# Side-chain edits at a nanobody interface with an ABM domain protein

A lone arginine is the only positively charged side chain in a site otherwise made of glutamates and uncharged residues. The site belongs to an ABM domain-containing protein from Actinomycetes, targeted here by a nanobody of 123 residues. All structures and outcomes below are computational predictions, untested by experiment.

Target sequence: MNSPQNPQNKAATTATAEASIQTEIIVAGRVFVPAEDVETFIAEAQSTYPIAAANPGNVLISFCVDDAATGTVTVLEQWTSQEALDRHLATPEVTALFTKWGPHMRNEVRKFDALNERDPRA

Starting nanobody: QLQLVETGGGLVKPGGSLRLSCVVSGFTVYNRAMAWVRQAPGKELEWVSSIKQKYGLIYYEDSVKGRFTISTDNAKNTLYLQMSSLKPEDTAVYYCARIVDGPVDDLSYYGHWGQGTQVTVSS

Folding the sequences together gives this model.
């Protein structure tokens, strides 16, 4: 019985895709903005949700106020590849958000490579 | 551990129907962009349909619109392609795949692929 895979279809696409898939990206942490600005910041940050939704590599994007009194916002994102995240960060909407708010925030958000997704109770 | 397994192919007469299934392990299909791609004998890979269920984004290649329906079942972590009004031109090996970046119809941005299931439409 012959191999079920067509070398013409598999070799180039599979090699590239396997490298990309095995390195999903989690972006997680907190940003801190002046407390008087937190409502404006969160509204503007959440306005990027449609941009992320349209990106095939977006798995998750969530910005939530953790503590309004301290201007604390929790950030959680997940992307299927670094390339998908890079494309998101390069959009005019996300660029404008960071240009406006970057000088006014303390940023404790970090990026992590993620492997072996599984049920946390397993 | 990451695996995509297609089933449901077979021989069917023109005008018939088939439902293809792709059982996925290693990631959740609900929040990833997933696609069906086919390769007819002697032809290049051709994107057929894609879905990102979390956001209700569903797309079809023009020649299958109205005849094929892509869907997911989250409880079974399974992607489906319901094919109706099948034509001889639909004869191909059908693959499921995960899209990891880029436009849904540019296969260079596709990630892990299944091994495919043969669909043959003939009298």

Numbering runs sequentially along each chain, without an antibody scheme. In the starting model, the binder's first hypervariable loop, CDR1, meets target Glu24, Pro56, Val59 and Glu117. CDR2 follows the target from Ala53 to Val59, while CDR3 reaches target Glu24, Thr80, Ser81 and the helix bearing that arginine, Arg87. Every edit is in the binder, and each mutant is compared with the working design, the best found up to that point.

## 1. Positions 28, 33 and 101

Asparagine in place of Thr28, serine in place of Ala33 and tyrosine in place of Asp101 together leave the prediction about level. Position 28 loses its hydrogen bond to target Glu117, while Ser33 gains one to the backbone of target Pro56. Tyr101 lies against the target helix but forfeits the salt bridge to Arg87. Gains and losses may cancel, and the starting design stays.

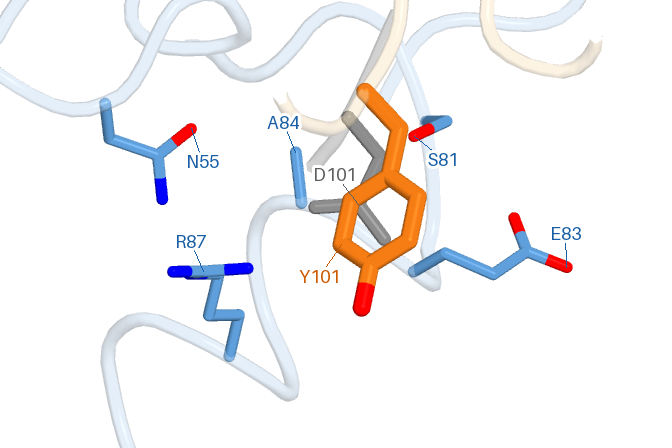
Tyrosine (orange) in place of Asp101 (gray), with target residues including Glu83, Ala84 and Arg87 in blue. In every panel, a dashed line is a polar contact in that particular model; the text goes by what most predictions agree on, which may be fewer bonds.

## 2. Position 32

With lysine in place of Arg32, the mutant underperforms badly in silico. This CDR1 arginine forms salt bridges with target Glu24 and Glu117 and rests against Val59, whereas the mutant cannot be placed reliably. Lysine keeps the charge, so the reach and shape of arginine's guanidinium group probably matter.

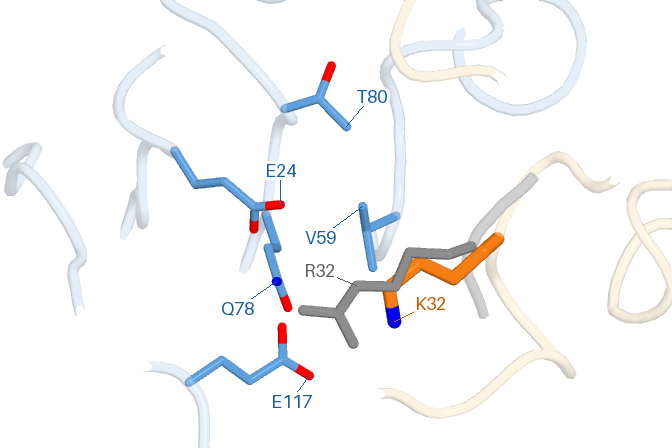
Lysine in place of Arg32, with target Glu24, Val59 and Glu117.

## 3. Position 100

Isoleucine in place of Val100 is predicted to be harmless, but offers no gain and is not kept. This CDR3 position retains its packing and backbone hydrogen bond with target Thr80, although the bond to Ser81 goes and binder Asp101 leaves target Glu83. Either branched side chain appears to fit.

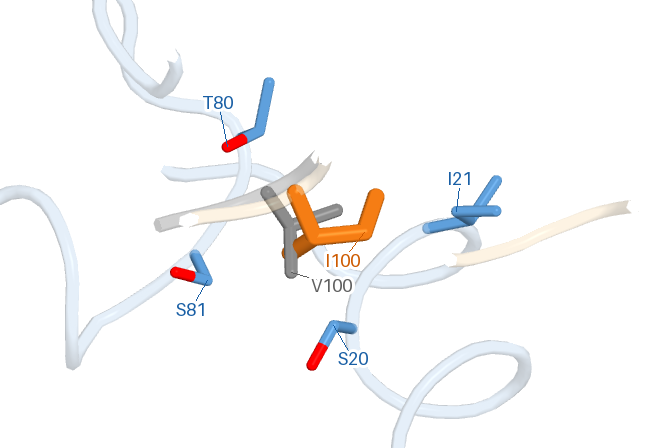
Isoleucine in place of Val100, with target Thr80 and Ser81.

## 4. Position 98

With glutamine in place of Arg98, the modelled interface improves, and this mutant becomes the working design. The arginine, at the base of CDR3, forms a salt bridge with target Glu24, whereas glutamine only grazes Glu24 and Thr80. The binder shifts, bringing its Leu107 against target Pro4. These contacts do not clearly explain why giving up a salt bridge helps.

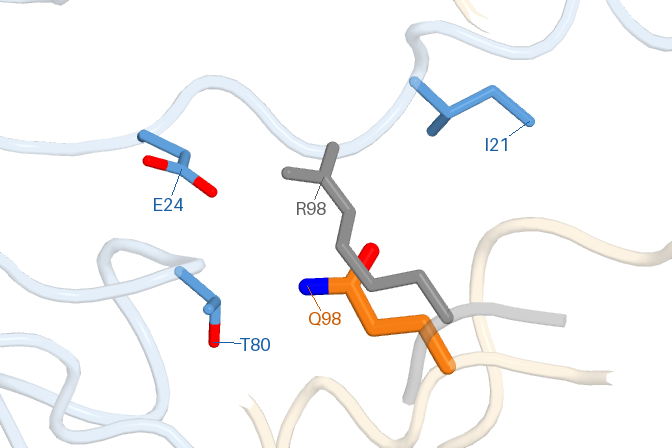
Glutamine in place of Arg98, with target Ile21, Glu24 and Thr80.

## 5. Positions 101, 102 and 107

A mutant with glycine in place of Asp101, arginine in place of Gly102 and valine in place of Leu107 comes out far behind in the prediction. Beforehand, Asp101 pairs with target Arg87, Gly102 lies near target Pro56 and Arg87, and Leu107 touches target Pro4. Afterwards, no dependable arrangement emerges. An arginine beside Arg87 could cause crowding and repulsion, but that edit is not tested alone.

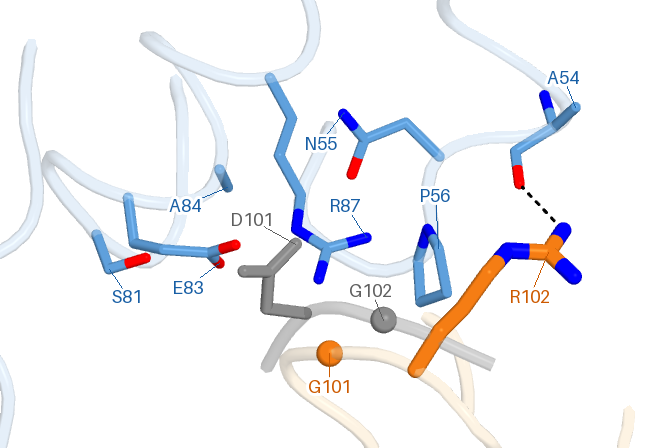
Glycine in place of Asp101 and arginine in place of Gly102, with target Pro56, Glu83 and Arg87.

## 6. Position 32

Tyrosine in place of Arg32 is predicted to be very harmful. The model can no longer position the binder with confidence. A neutral ring might cover target Val59, but it cannot reproduce the salt bridges to Glu24 and Glu117, which is the likely cause.

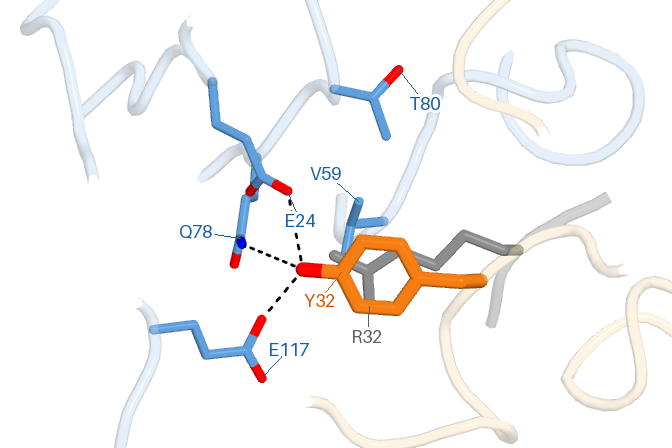
Tyrosine in place of Arg32, with target Glu24, Val59 and Glu117.

## 7. Positions 31, 32 and 107

With isoleucine in place of Asn31, asparagine in place of Arg32 and tryptophan in place of Leu107, the modelled interface deteriorates sharply. The original residues contact target Val59, the Glu24 and Glu117 pair, and Pro4, respectively, while the mutant's placement is too uncertain to read. Given the single edits at position 32, losing the arginine may be explanation enough.

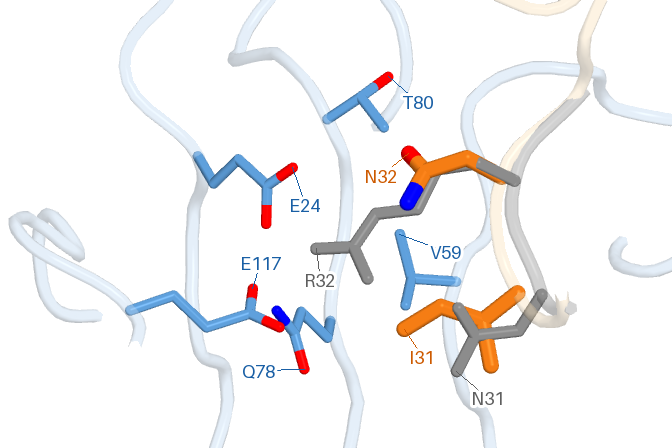
Asparagine in place of Arg32 and isoleucine in place of Asn31, overlaid on the earlier pose with target Glu24, Val59 and Glu117.

## 8. Position 27

Histidine in place of Phe27 makes little difference in silico and is not carried forward. The CDR1 phenylalanine only brushes target Glu117, whereas the more polar histidine packs against both Glu24 and Glu117. The binder moves, however, and its Lys52 loses a hydrogen bond to the backbone of target Ala53 as its Leu107 leaves Pro4, perhaps offsetting the gain.

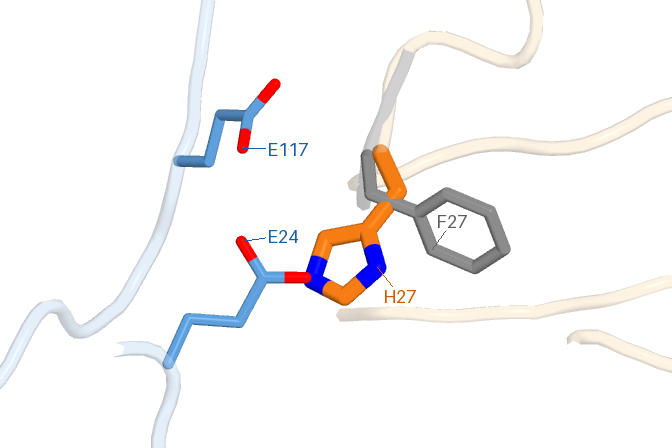
Histidine in place of Phe27, with target Glu24 and Glu117 and the old binder overlaid on the new pose.

## 9. Positions 101, 107 and 109

Given glycine in place of Asp101, aspartate in place of Leu107 and serine in place of Tyr109, the modelled interaction gets weaker. In a shifted pose, position 101 loses its packing against the target helix and its salt bridge to Arg87. Position 107 trades target Pro4 for Gln5, and position 109 gives up a faint contact with Arg87. The cost cannot be assigned to any one edit.

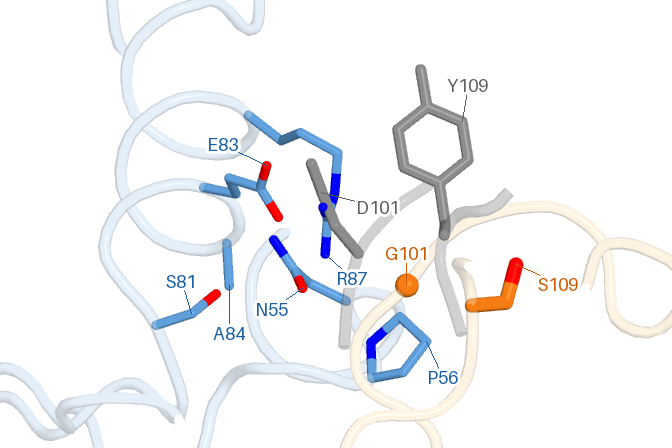
Glycine in place of Asp101 and serine in place of Tyr109, with target Pro56, Glu83 and Arg87.

## 10. Position 101

Phenylalanine in place of Asp101 underperforms in silico. The ring lies against target Glu83, Ala84 and Arg87 but cannot form the salt bridge, and binder Leu107 parts from target Pro4 as the pose changes. As with tyrosine earlier, aromatic bulk against this helix brings no evident advantage.

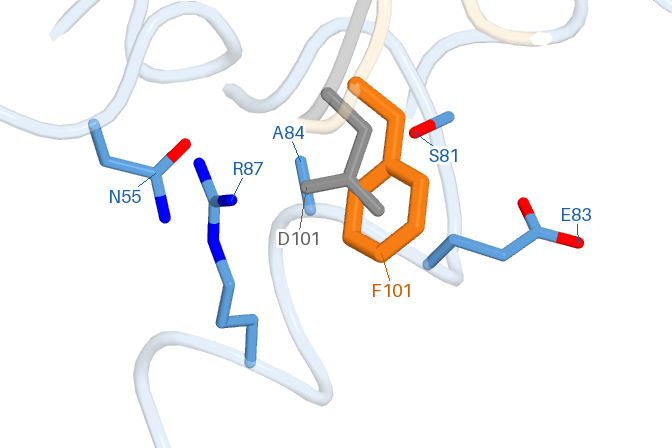
Phenylalanine in place of Asp101, with target Glu83, Ala84 and Arg87.

## 11. Positions 33, 55 and 109

Serine in place of Ala33, glutamate in place of Tyr55 and leucine in place of Tyr109 together come out ahead in the prediction, and all enter the working design. Ser33 keeps alanine's packing against target Pro56 and adds a hydrogen bond to its backbone. Glu55, in CDR2, rests on target Ala53 as tyrosine does, and Leu109 finds no consistent partner. The binder resettles, with its Val104 now against Pro56. The serine hydroxyl is a plausible contributor, though no mutant isolates it.

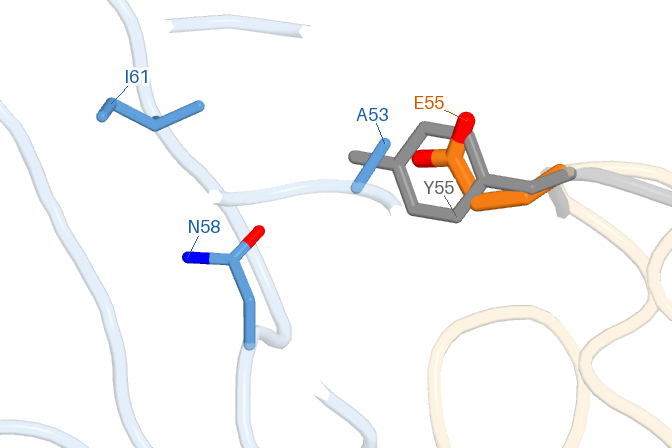
Glutamate in place of Tyr55, with target Ala53, Asn58 and Ile61.

## 12. Position 32

Tyrosine in place of Arg32, tried in the updated working design, again falls far behind in the prediction. Without the arginine linking target Glu24 and Glu117, no trustworthy pose is found. The newly adopted edits apparently cannot compensate for that pairing.

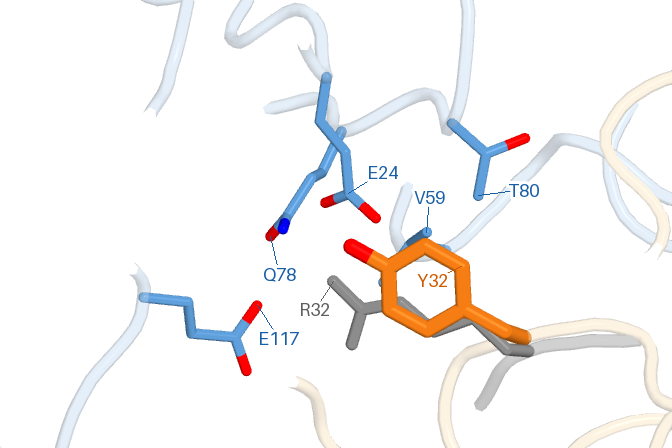
Tyrosine in place of Arg32, overlaid on the earlier pose with target Glu24, Val59 and Glu117.

## 13. Position 33

With leucine in place of Ser33, the modelled interface deteriorates. Leucine lacks the hydroxyl that bonds to target Pro56 and, despite its size, hardly contacts that residue. As the binder shifts, its Val100 gains target Gln22, but hydrogen bonds to target Ala53 and Ser81 and packing against Glu83 disappear. The space probably suits only a small side chain.

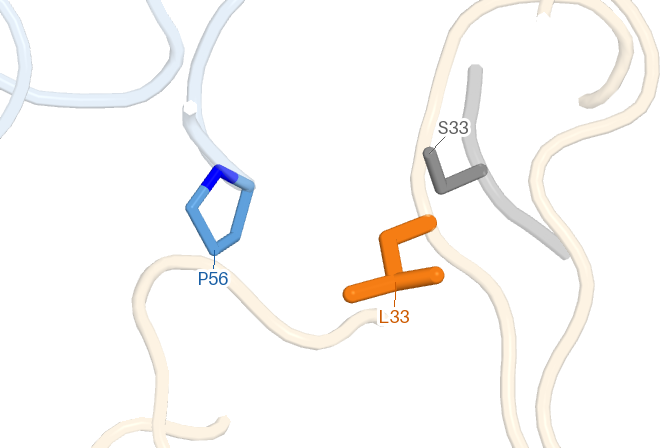
Leucine in place of Ser33, with target Pro56.

## 14. Position 99

Asparagine in place of Ile99 is predicted to be harmful. The CDR3 isoleucine only skims target Pro56 and Thr80. Asparagine packs directly against Pro56, but binder Ser33 loses its hydrogen bond there and binder Val104 its contact. Isoleucine may therefore serve mainly to hold its neighbours in position.

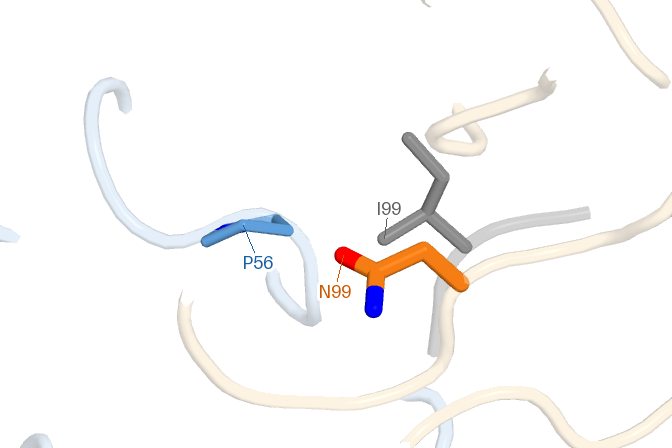
Asparagine in place of Ile99, with target Pro56.

## 15. Position 101

With glycine in place of Asp101 as the sole edit, the modelled interaction gets stronger, and the working design adopts it. The salt bridge to target Arg87 goes, and packing against Glu83 and Ala84 fades. In the adjusted pose, however, the backbone of binder Gly102 hydrogen-bonds to target Glu83, and binder Leu109 packs against the same residue. Glycine's flexibility may let the loop settle against the helix. The same edit appears in mutants 5 and 9, so their losses probably reflect the accompanying edits or the earlier background.

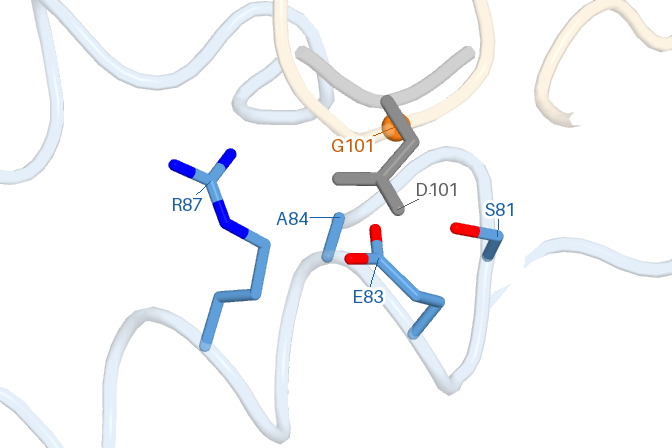
Glycine in place of Asp101, with target Ser81, Glu83, Ala84 and Arg87.

## 16. Positions 28, 52 and 99

The mutant carrying leucine in place of Thr28, histidine in place of Lys52 and leucine in place of Ile99 underperforms by a wide margin in silico. Leu28 cannot hydrogen-bond to target Glu117 as threonine does. Lys52 bonds to the target backbone at Ala53, Asn55 and Asn58, whereas the shorter histidine reaches only Asn58. In the altered pose, Leu99 meets target Pro56 while binder Ser33 loses its bond and Val104 its packing there, echoing mutant 14. Any of the edits could contribute.

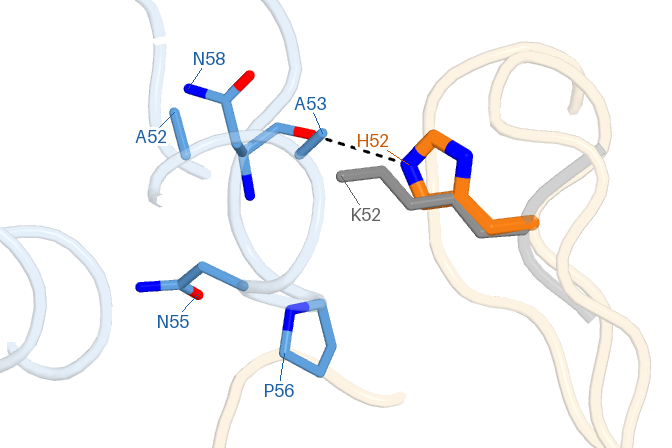
Histidine in place of Lys52, with target Ala53, Asn55 and Asn58.

## 17. Positions 32, 33 and 102

Lysine in place of Arg32, glycine in place of Ser33 and histidine in place of Gly102 are together predicted to be severely harmful. In the working design, Arg32 pairs with target Glu24 and Glu117, Ser33 bonds to target Pro56, and the Gly102 backbone bonds to target Glu83 and Arg87. The mutant has no well-defined placement. Lysine alone is already damaging in mutant 2, so the effect of the other edits remains unknown.

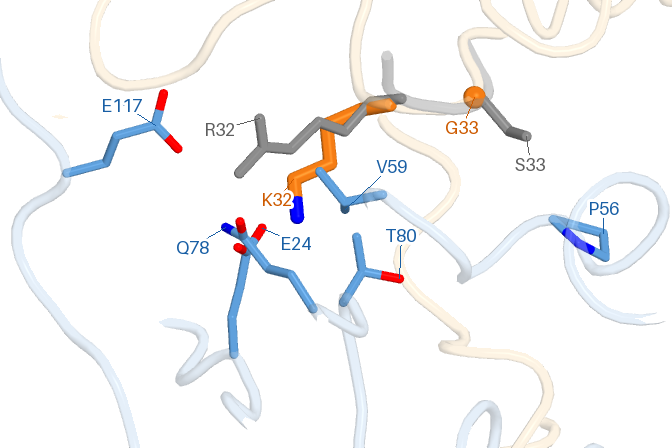
Lysine in place of Arg32 and glycine in place of Ser33, overlaid on the earlier pose with target Glu24, Pro56 and Glu117.

## The resulting design

The best design overall is mutant 15, with serine in place of Ala33, glutamate in place of Tyr55, glutamine in place of Arg98, glycine in place of Asp101 and leucine in place of Tyr109. It far outperforms the starting nanobody in silico, although its interface is predicted with only moderate confidence.

Final sequence: QLQLVETGGGLVKPGGSLRLSCVVSGFTVYNRSMAWVRQAPGKELEWVSSIKQKEGLIYYEDSVKGRFTISTDNAKNTLYLQMSSLKPEDTAVYYCAQIVGGPVDDLSLYGHWGQGTQVTVSS

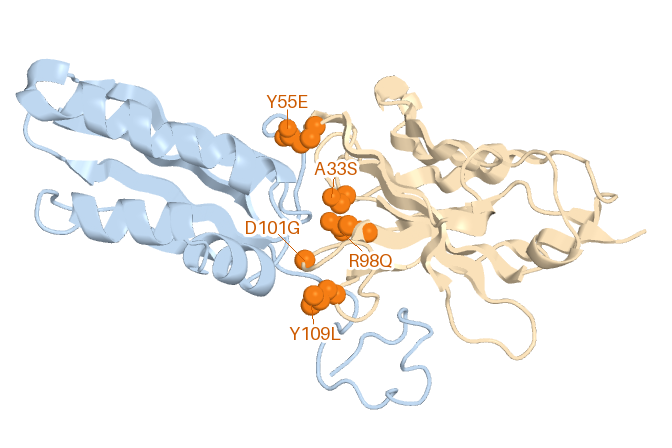
The whole final complex, with the target in pale blue, the binder in pale orange and side chains that differ from the start as orange spheres.

## What the target asks of a binder

Above all, the predictions favor arginine at binder position 32, spanning target Glu24 and Glu117 beside Val59. Binder Thr28 adds a hydrogen bond to Glu117, and Asn31 adds packing against Val59.

Around target Pro56, they favor side chains that can hydrogen-bond to exposed backbone: a small serine at binder position 33 and long lysines at 52 and 54, although 54 is never varied. Binder Val104 covers the proline, and Ile99 seems to support this arrangement.

In CDR3, they favor a branched hydrophobic residue at 100 against target Thr80, and glutamine over arginine at 98. In the final background, glycines at 101 and 102 appear to let the binder's backbone engage target Glu83 and Arg87, with binder Leu109 alongside. Binder His112 against target Gln22, and framework Tyr95 and Trp113 against target Pro7, complete the modelled interface but are untested.

The predictions argue against replacing Arg32, even with lysine, against bulk at 33 or phenylalanine at 101, and against exchanging Ile99. Nor do they favor keeping every salt bridge: those of Arg32 appear indispensable, whereas the modelled interface improves with edits that give up those of Arg98 and Asp101.